# Mutating a helical minibinder against NrdR

The target was the bacterial transcriptional repressor NrdR: MNCPYCAHTETRVVDKRESEDESTRRRRECTSCVKRFTTYERVESLDMTVVKRNGAKEPFMREKILMGMKRACEKRPITDAEIEEAVDSVERVLRRRKSTEVKSTDIGDLVLRKLKALDEVAYIRFASVYQSFESAKAFAKEVAALKI

The starting binder had 70 residues: GDEREEDDDDDEEERKEEMIEMYDKKIKKLEKIFKELFKYFKKDGSKKSKIVEEIADNFEDLLAFFMFFF

Here is the predicted structure of the unmutated complex.
């Protein structure tokens, strides 16, 4: 990395700290002029494309997941902060795959699993529309399995 | 440059009509299922009949979101 004072090409790290936004703060010292400066380093976010069931592609939008979870949690004792953390968890799982394409069904499955951990009513609400239960008997089995 | 795409308005309108028709069909199916669930759990005397009521309370909006946004 070039020194911002003398343009020397070599610097050394003398201190390293993690910040709240997942960036790395590094204190560097130029090996030539001995001046110090601070740099911040963070992972570049990859743009993801969602592939829908019909093959259509659209950009990944965190806001869609957030709105879907908020609707599923309506009138439930779940705070906005808990919903935001759940959305962050889903996004983190998707981004760890390092793929630029994500199936909408993979997103749906992750959301469904996260909702089940948050609130069983919200889980069943989402499942009823997402999984398209074939009969009242199949749906009743899911409701009977709830631990309420 | 002009980056407007004057593309497939007719195809998009046709797709929107198909989505609305599918939405109406799914709504009718879910209403029938919820009615059967209400009878099942109410007859059983289970407190889960109240949960079925809570599940049904918001299903139209959630289905609309799922089909038109998600």
């Amino acid at each position: 990395m070039n020194c911002p004072y003398c343009a020397h090409t070599e610097t050394r790290v003398v201190d390293k700290r993690e910040s709240e936004d997942e960036s790395t703060r590094r204190r560097r010292e130029c090996t030539s002029c001995v001046k110090r400066f601070t740099t911040y380093e963070r992972v570049e976010s990859l743009d993801m494309t969602v592939v829908k069931r019909n093959g259509a592609k659209e950009p990944f939008m965190r806001e869609k997941i957030l709105m879907g979870m908020k609707r599923a949690c309506e009138k439930r004792p779940i705070t906005d902060a808990e919903i935001e953390e759940a959305v962050d968890s889903v996004e983190r799982v998707l981004r760890r795959r390092k793929s630029t394409e994500v199936k909408s069904t993979d997103i749906g499955d992750l959301v469904l699993r996260k909702l089940k951990a948050l609130d069983e009513v919200a889980y069943i609400r989402f499942a009823s529309v997402y999984q398209s239960f074939e009969s009242a008997k199949a749906f009743a089995k899911e409701v009977a399995a709830l631990k309420i | 440059g002009d980056e407007r795409e004057e593309d497939d308005d007719d195809d998009e309108e046709e797709r929107k009509e198909e989505m609305i028709e599918m939405y109406d069909k799914k709504i009718k199916k879910l209403e029938k299922i919820f009615k059967e669930l209400f009878k099942y759990f109410k007859k059983d005397g289970s407190k889960k009949s109240k949960i079925v009521e809570e599940i049904a309370d918001n299903f139209e909006d959630l289905l609309a979101f799922f089909m038109f946004f998600f």

The site was mostly helical. Binder helix 1 lay against target A136, F139, A140 and V143. Helix 2 ran from the target's C-terminal tail, past R125, to a largely nonpolar patch around M67, G68, V129 and Y130. All structures and effects on binding described here came from computation, with no experiment behind them. Each candidate was made from the best design so far, the working design, and compared with it.

## F41V/K48E

F41V/K48E came out behind in the prediction. Binder F41 had rested on target A140 and V143, while binder K48 hydrogen-bonded to the backbone of V143, A144 and L146. Valine offers less surface and glutamate cannot donate those bonds, so either could have hurt, but the candidate could not be placed reliably on the target.

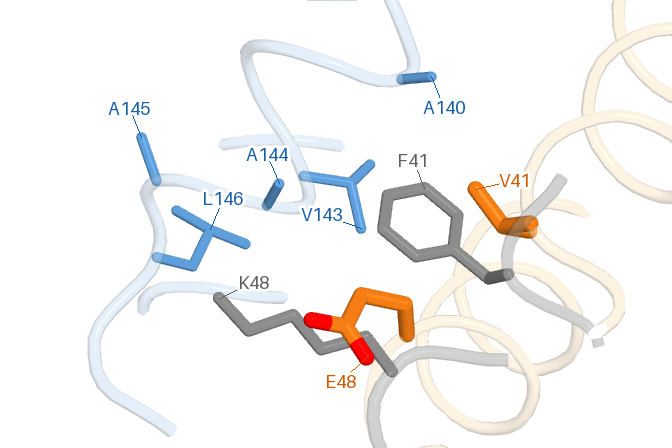
F41V/K48E near target A140, V143, A144 and L146, with old side chains gray, new ones orange and target residues blue. These views use one predicted model apiece and draw its polar contacts as dashes; some don't hold up in repeat predictions, and the text doesn't count them.

## E54D/F70L

The predicted effect of E54D/F70L was positive, and it became the working design. Shortening the acid at binder position 54 moved its salt bridge from target R76 to R125. At the binder's C-terminus, leucine met target F126 where phenylalanine had met I107. The pair outweighed a lost salt bridge between binder D57 and target K75, though neither mutation can be credited separately.

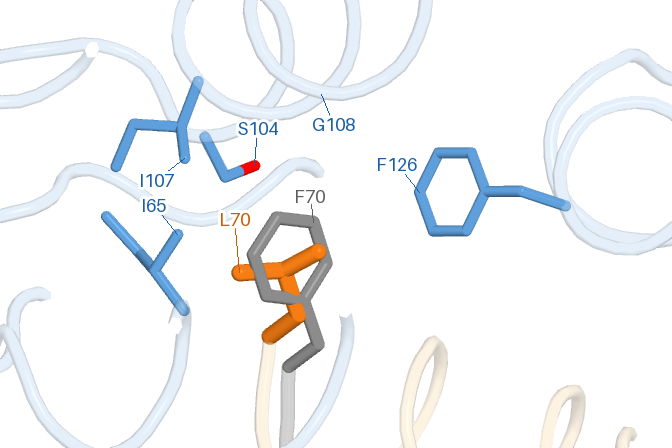
F70L with target S104, I107, G108 and F126.

## F65W

F65W was predicted to bind more tightly and was kept. Near the end of helix 2, phenylalanine had lain against target K64, M67 and G68. Tryptophan still covered M67 and G68, reached F126 and hydrogen-bonded to the K64 backbone. The indole probably suited this spot because glycine leaves room for a broad ring, and its NH supplies a donor that phenylalanine lacks. Binder L70 meanwhile shifted from target F126 to I107.

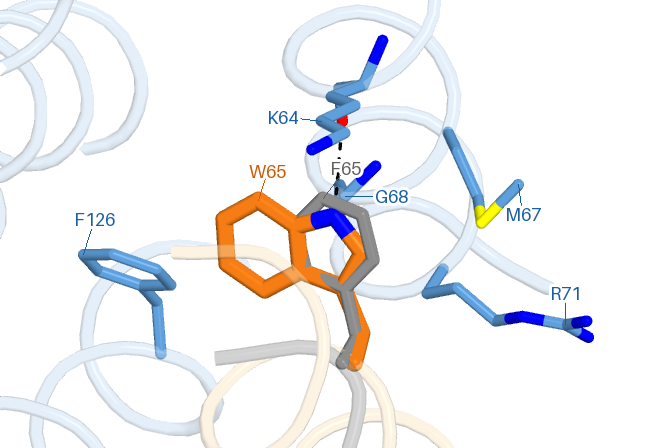
F65W among target K64, M67, G68, R71 and F126.

## L70A

L70A had a negative predicted effect, so leucine stayed. The terminal residue gave up its packing against target I107 and made a backbone hydrogen bond to target K52 instead. Binder D61 also lost its salt bridge to target R71. A methyl group was probably too small to replace leucine's nonpolar contact.

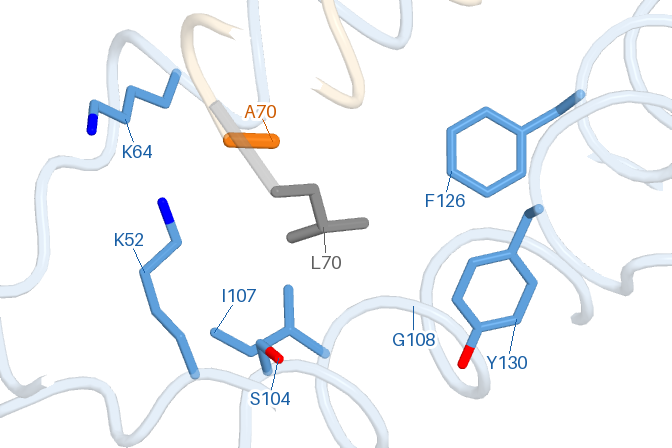
L70A near target K52, I107 and F126.

## Y40W/F69Y

Y40W/F69Y came out about level in the prediction and was not adopted. On helix 1, Y40 had touched target A140, whereas tryptophan found no lasting partner. At binder position 69, tyrosine exchanged packing on target K64 and M67 for a backbone hydrogen bond to K52. The changes may have been minor, or may have cancelled.

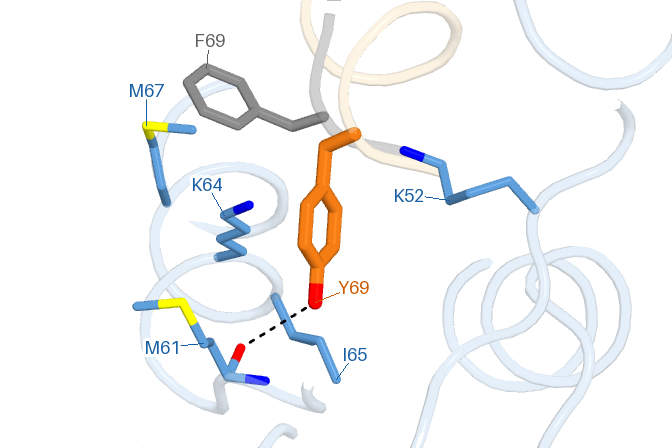
F69Y beside target K52, K64 and M67.

## I33V/L62F

I33V/L62F was predicted to bind far more weakly. On helix 1, valine kept target A136 and added S135 and F139. On helix 2, phenylalanine kept leucine's contacts with target R71, A72 and R125 and added F126 and V129, while binder D54 switched from R125 to R76. The broader contacts do not explain the loss. Crowding by the ring is possible, but neither mutation was tried alone.

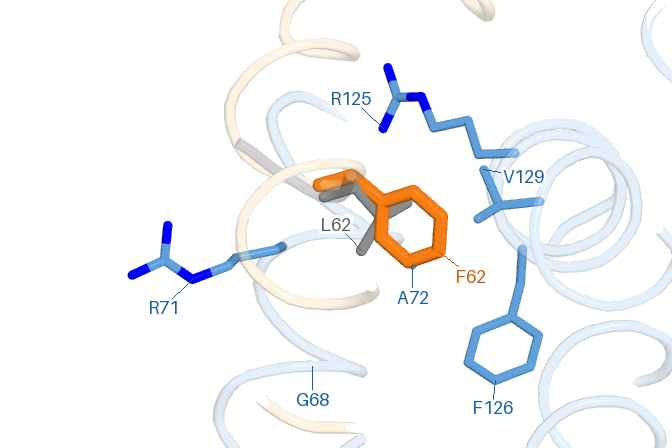
L62F among target R71, A72, R125, F126 and V129.

## I51V

I51V left predicted binding essentially unchanged, and isoleucine was retained. This helix 2 residue had touched both L146 and I148 in the target's tail, and valine reached only I148. Its contact with L146 therefore seemed to matter little.

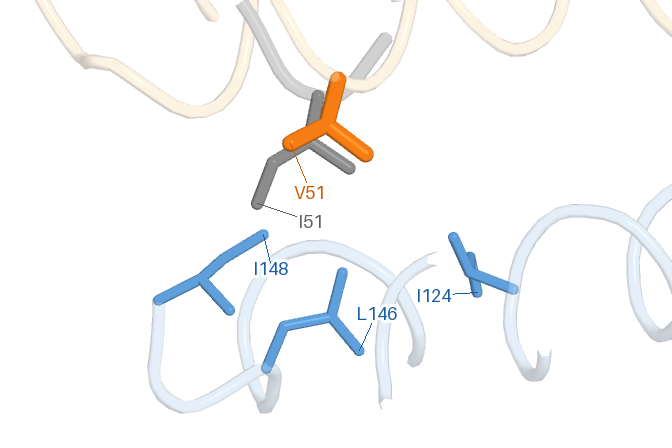
I51V near target I124, L146 and I148.

## K48G

K48G fell behind the working design in the prediction. Lysine had packed against target V143 and L146 and hydrogen-bonded to the backbone of V143, A144 and L146, whereas glycine held no stable contact. The lysine probably capped the target helix, offering its positive amine to the carbonyls exposed at the helix end. Glycine may also have loosened the binder's own helix.

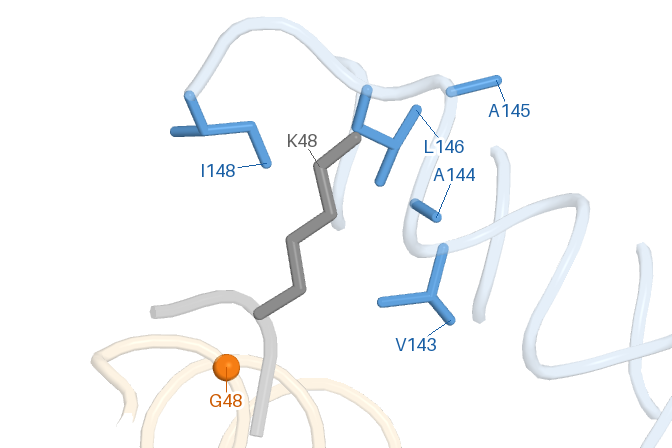
K48G beside target V143, A144, L146 and I148.

## F41I/D54Y

For F41I/D54Y, the predicted effect was negative. Isoleucine kept target A140 and V143 but lost A144. Tyrosine replaced the salt bridge to target R125 with hydrogen bonds to R125 and the E74 backbone, and spread across E74, R76, V121 and R125. That extra surface apparently did not repay the loss of the charge, the ring at binder position 41, or both.

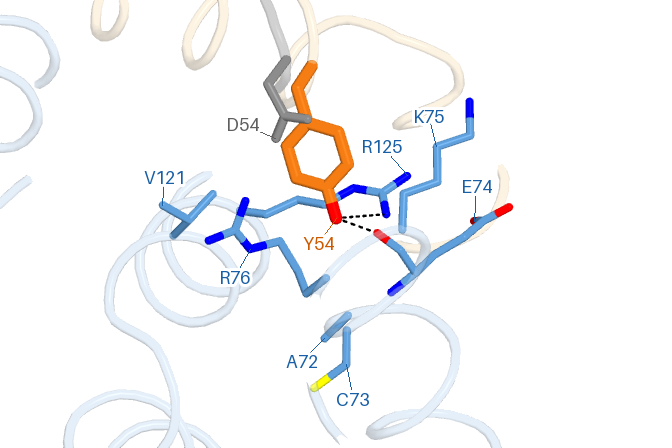
D54Y among target E74, R76, V121 and R125.

## L62V/F66A

The candidate carrying L62V/F66A was predicted to bind more weakly. Valine kept target R71 and gained F126 but no longer reached A72 or R125. Binder F66 had packed against target R53, V129 and Y130, while alanine only grazed F126 and V129. Shrinking side chains on successive turns of helix 2 probably left this patch underfilled.

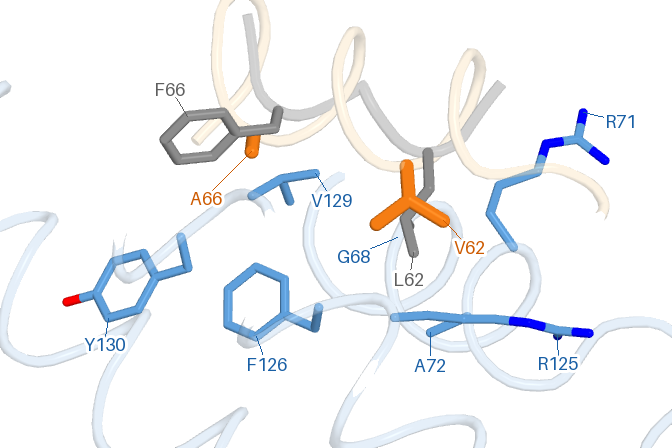
L62V/F66A with target R71, A72, R125, F126, V129 and Y130.

## I55Y/F69Q

I55Y/F69Q came out far behind in the prediction. Binder I55 had sat against target I124 and F139, and binder F69 against target K64 and M67. No dependable bound arrangement emerged, so the new contacts are unknown. Tyrosine may have been too bulky for the isoleucine's space, although a cost from glutamine cannot be excluded.

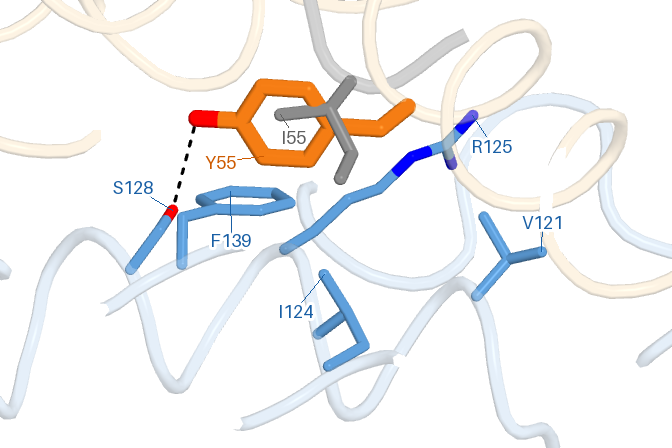
I55Y near target V121, I124, R125, S128 and F139.

## F66Y/F69H

F66Y/F69H came out ahead in the prediction, and both mutations joined the working design. Tyrosine preserved the ring's packing on target R53, V129 and Y130 and added side-chain and backbone hydrogen bonds to R53. Histidine kept target M67, lost K64 and made a backbone hydrogen bond to K52. The pair plausibly helped by engaging the polar rim of the patch while keeping its nonpolar part covered.

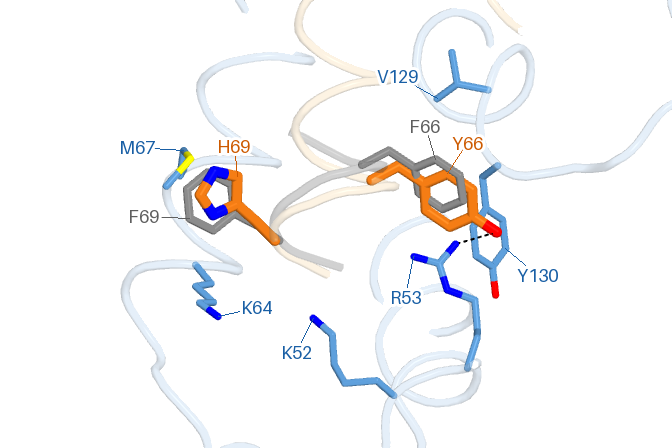
F66Y/F69H with target K52, R53, M67, V129 and Y130.

## L30N/F34Y

The predicted effect of L30N/F34Y was strongly negative. On helix 1, L30 had only brushed target S128 and V129, and asparagine made no persistent contact. Tyrosine at binder position 34 kept target F139 but lost S128, and binder D54 lost its salt bridge to target R125. Burying polar groups without partners could account for this, though the cost cannot be divided between the mutations.

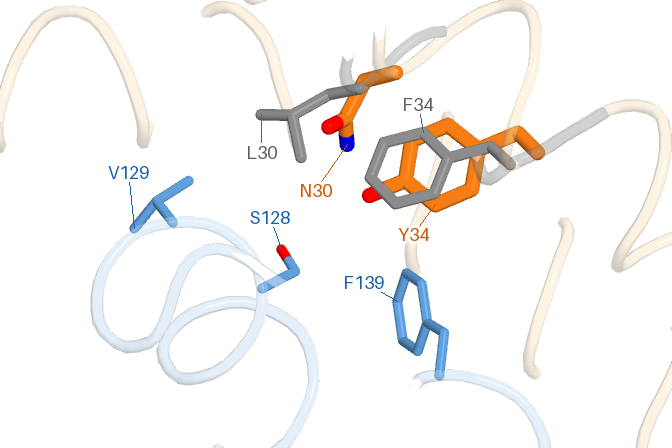
L30N/F34Y near target S128, V129 and F139.

## H69N

With H69N the prediction hardly moved, and histidine stayed. Asparagine retained the backbone hydrogen bond to target K52 but lost the packing on M67, while binder L62 picked up target F126 and V129. A ring at binder position 69 thus appeared dispensable in this background.

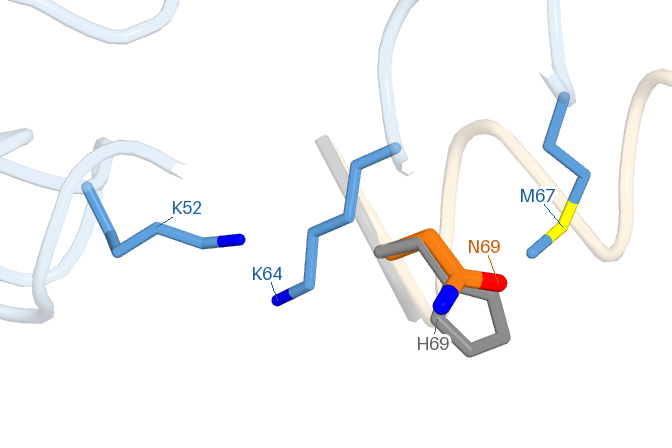
H69N beside target K52, K64 and M67.

## F41Y

Weaker binding was predicted for F41Y. Phenylalanine had covered target A140, V143 and A144, but tyrosine touched only V143. Nearby, binder Y40 lost target A140, and binder K48 lost its hydrogen bond to the V143 backbone. These small nonpolar target side chains offer a hydroxyl no partner, which probably displaced the ring.

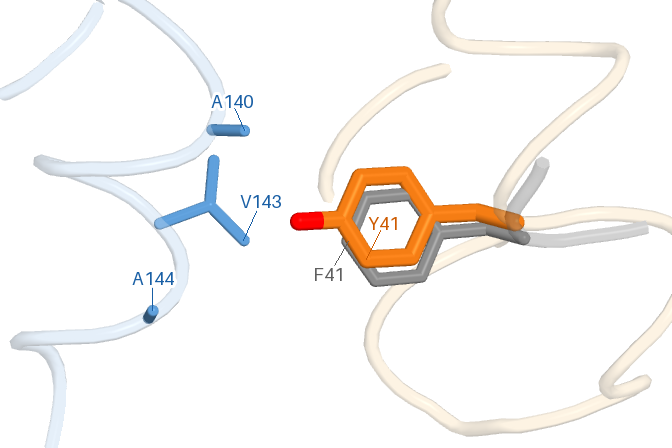
F41Y with target A140, V143 and A144.

## F34Y/K48L

F34Y/K48L came out behind in the prediction. This time tyrosine packed on both target S128 and F139 and hydrogen-bonded to S128. Leucine kept lysine's packing on target V143 and A144 but lost L146 and all the backbone hydrogen bonds, and the salt bridge from binder D54 to target R125 also went. The result fits a capping role for lysine, although tyrosine may have contributed to the loss.

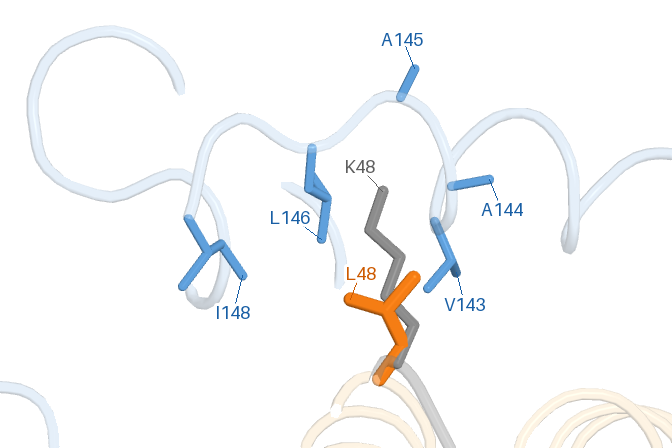
K48L beside target V143, A144, L146 and I148.

## The resulting design

The best design carried E54D/F65W/F66Y/F69H/L70 in place of the starting residues, with the leucine coming from F70L, and was predicted to bind far more tightly than the start, through a confidently modelled interface: GDEREEDDDDDEEERKEEMIEMYDKKIKKLEKIFKELFKYFKKDGSKKSKIVEDIADNFEDLLAWYMFHL

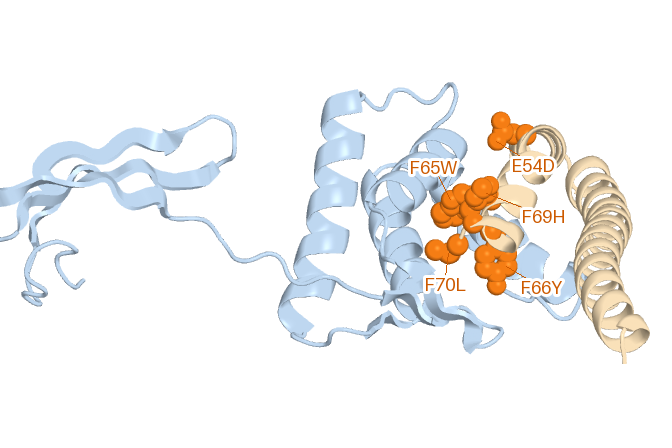
The whole final complex, with the target pale blue, the binder pale orange and side chains that differ from the start as orange spheres.

## What NrdR wants from a binder

The predictions favored large side chains at the end of binder helix 2, particularly rings that can also hydrogen-bond. The clearest case was W65, over target M67, G68 and F126. Binder Y66, against target R53, V129 and Y130, was favored together with H69, although asparagine served about as well at 69. At binder position 70, leucine reaching target I107 was preferred to alanine.

At the other end of the site, the predictions favored an unsubstituted phenyl ring at binder position 41 and a lysine at 48 to bond with the exposed target backbone. In between, they favored binder D54 paired with target R125, and the nonpolar binder residues F34, I55 and L62, though these positions were only changed alongside others. Binder position 51 tolerated a smaller aliphatic residue.

The changes to avoid, by the same predictions, were removing the amine at binder position 48, adding a hydroxyl at 41 and trimming 70. Less certainly, they included polar groups at 30 and 34, aromatic bulk at 55 and 62, and smaller residues at 62 and 66. Extra contacts alone did not ensure tighter predicted binding, and new polar groups seemed most useful where they found a partner while preserving the existing packing.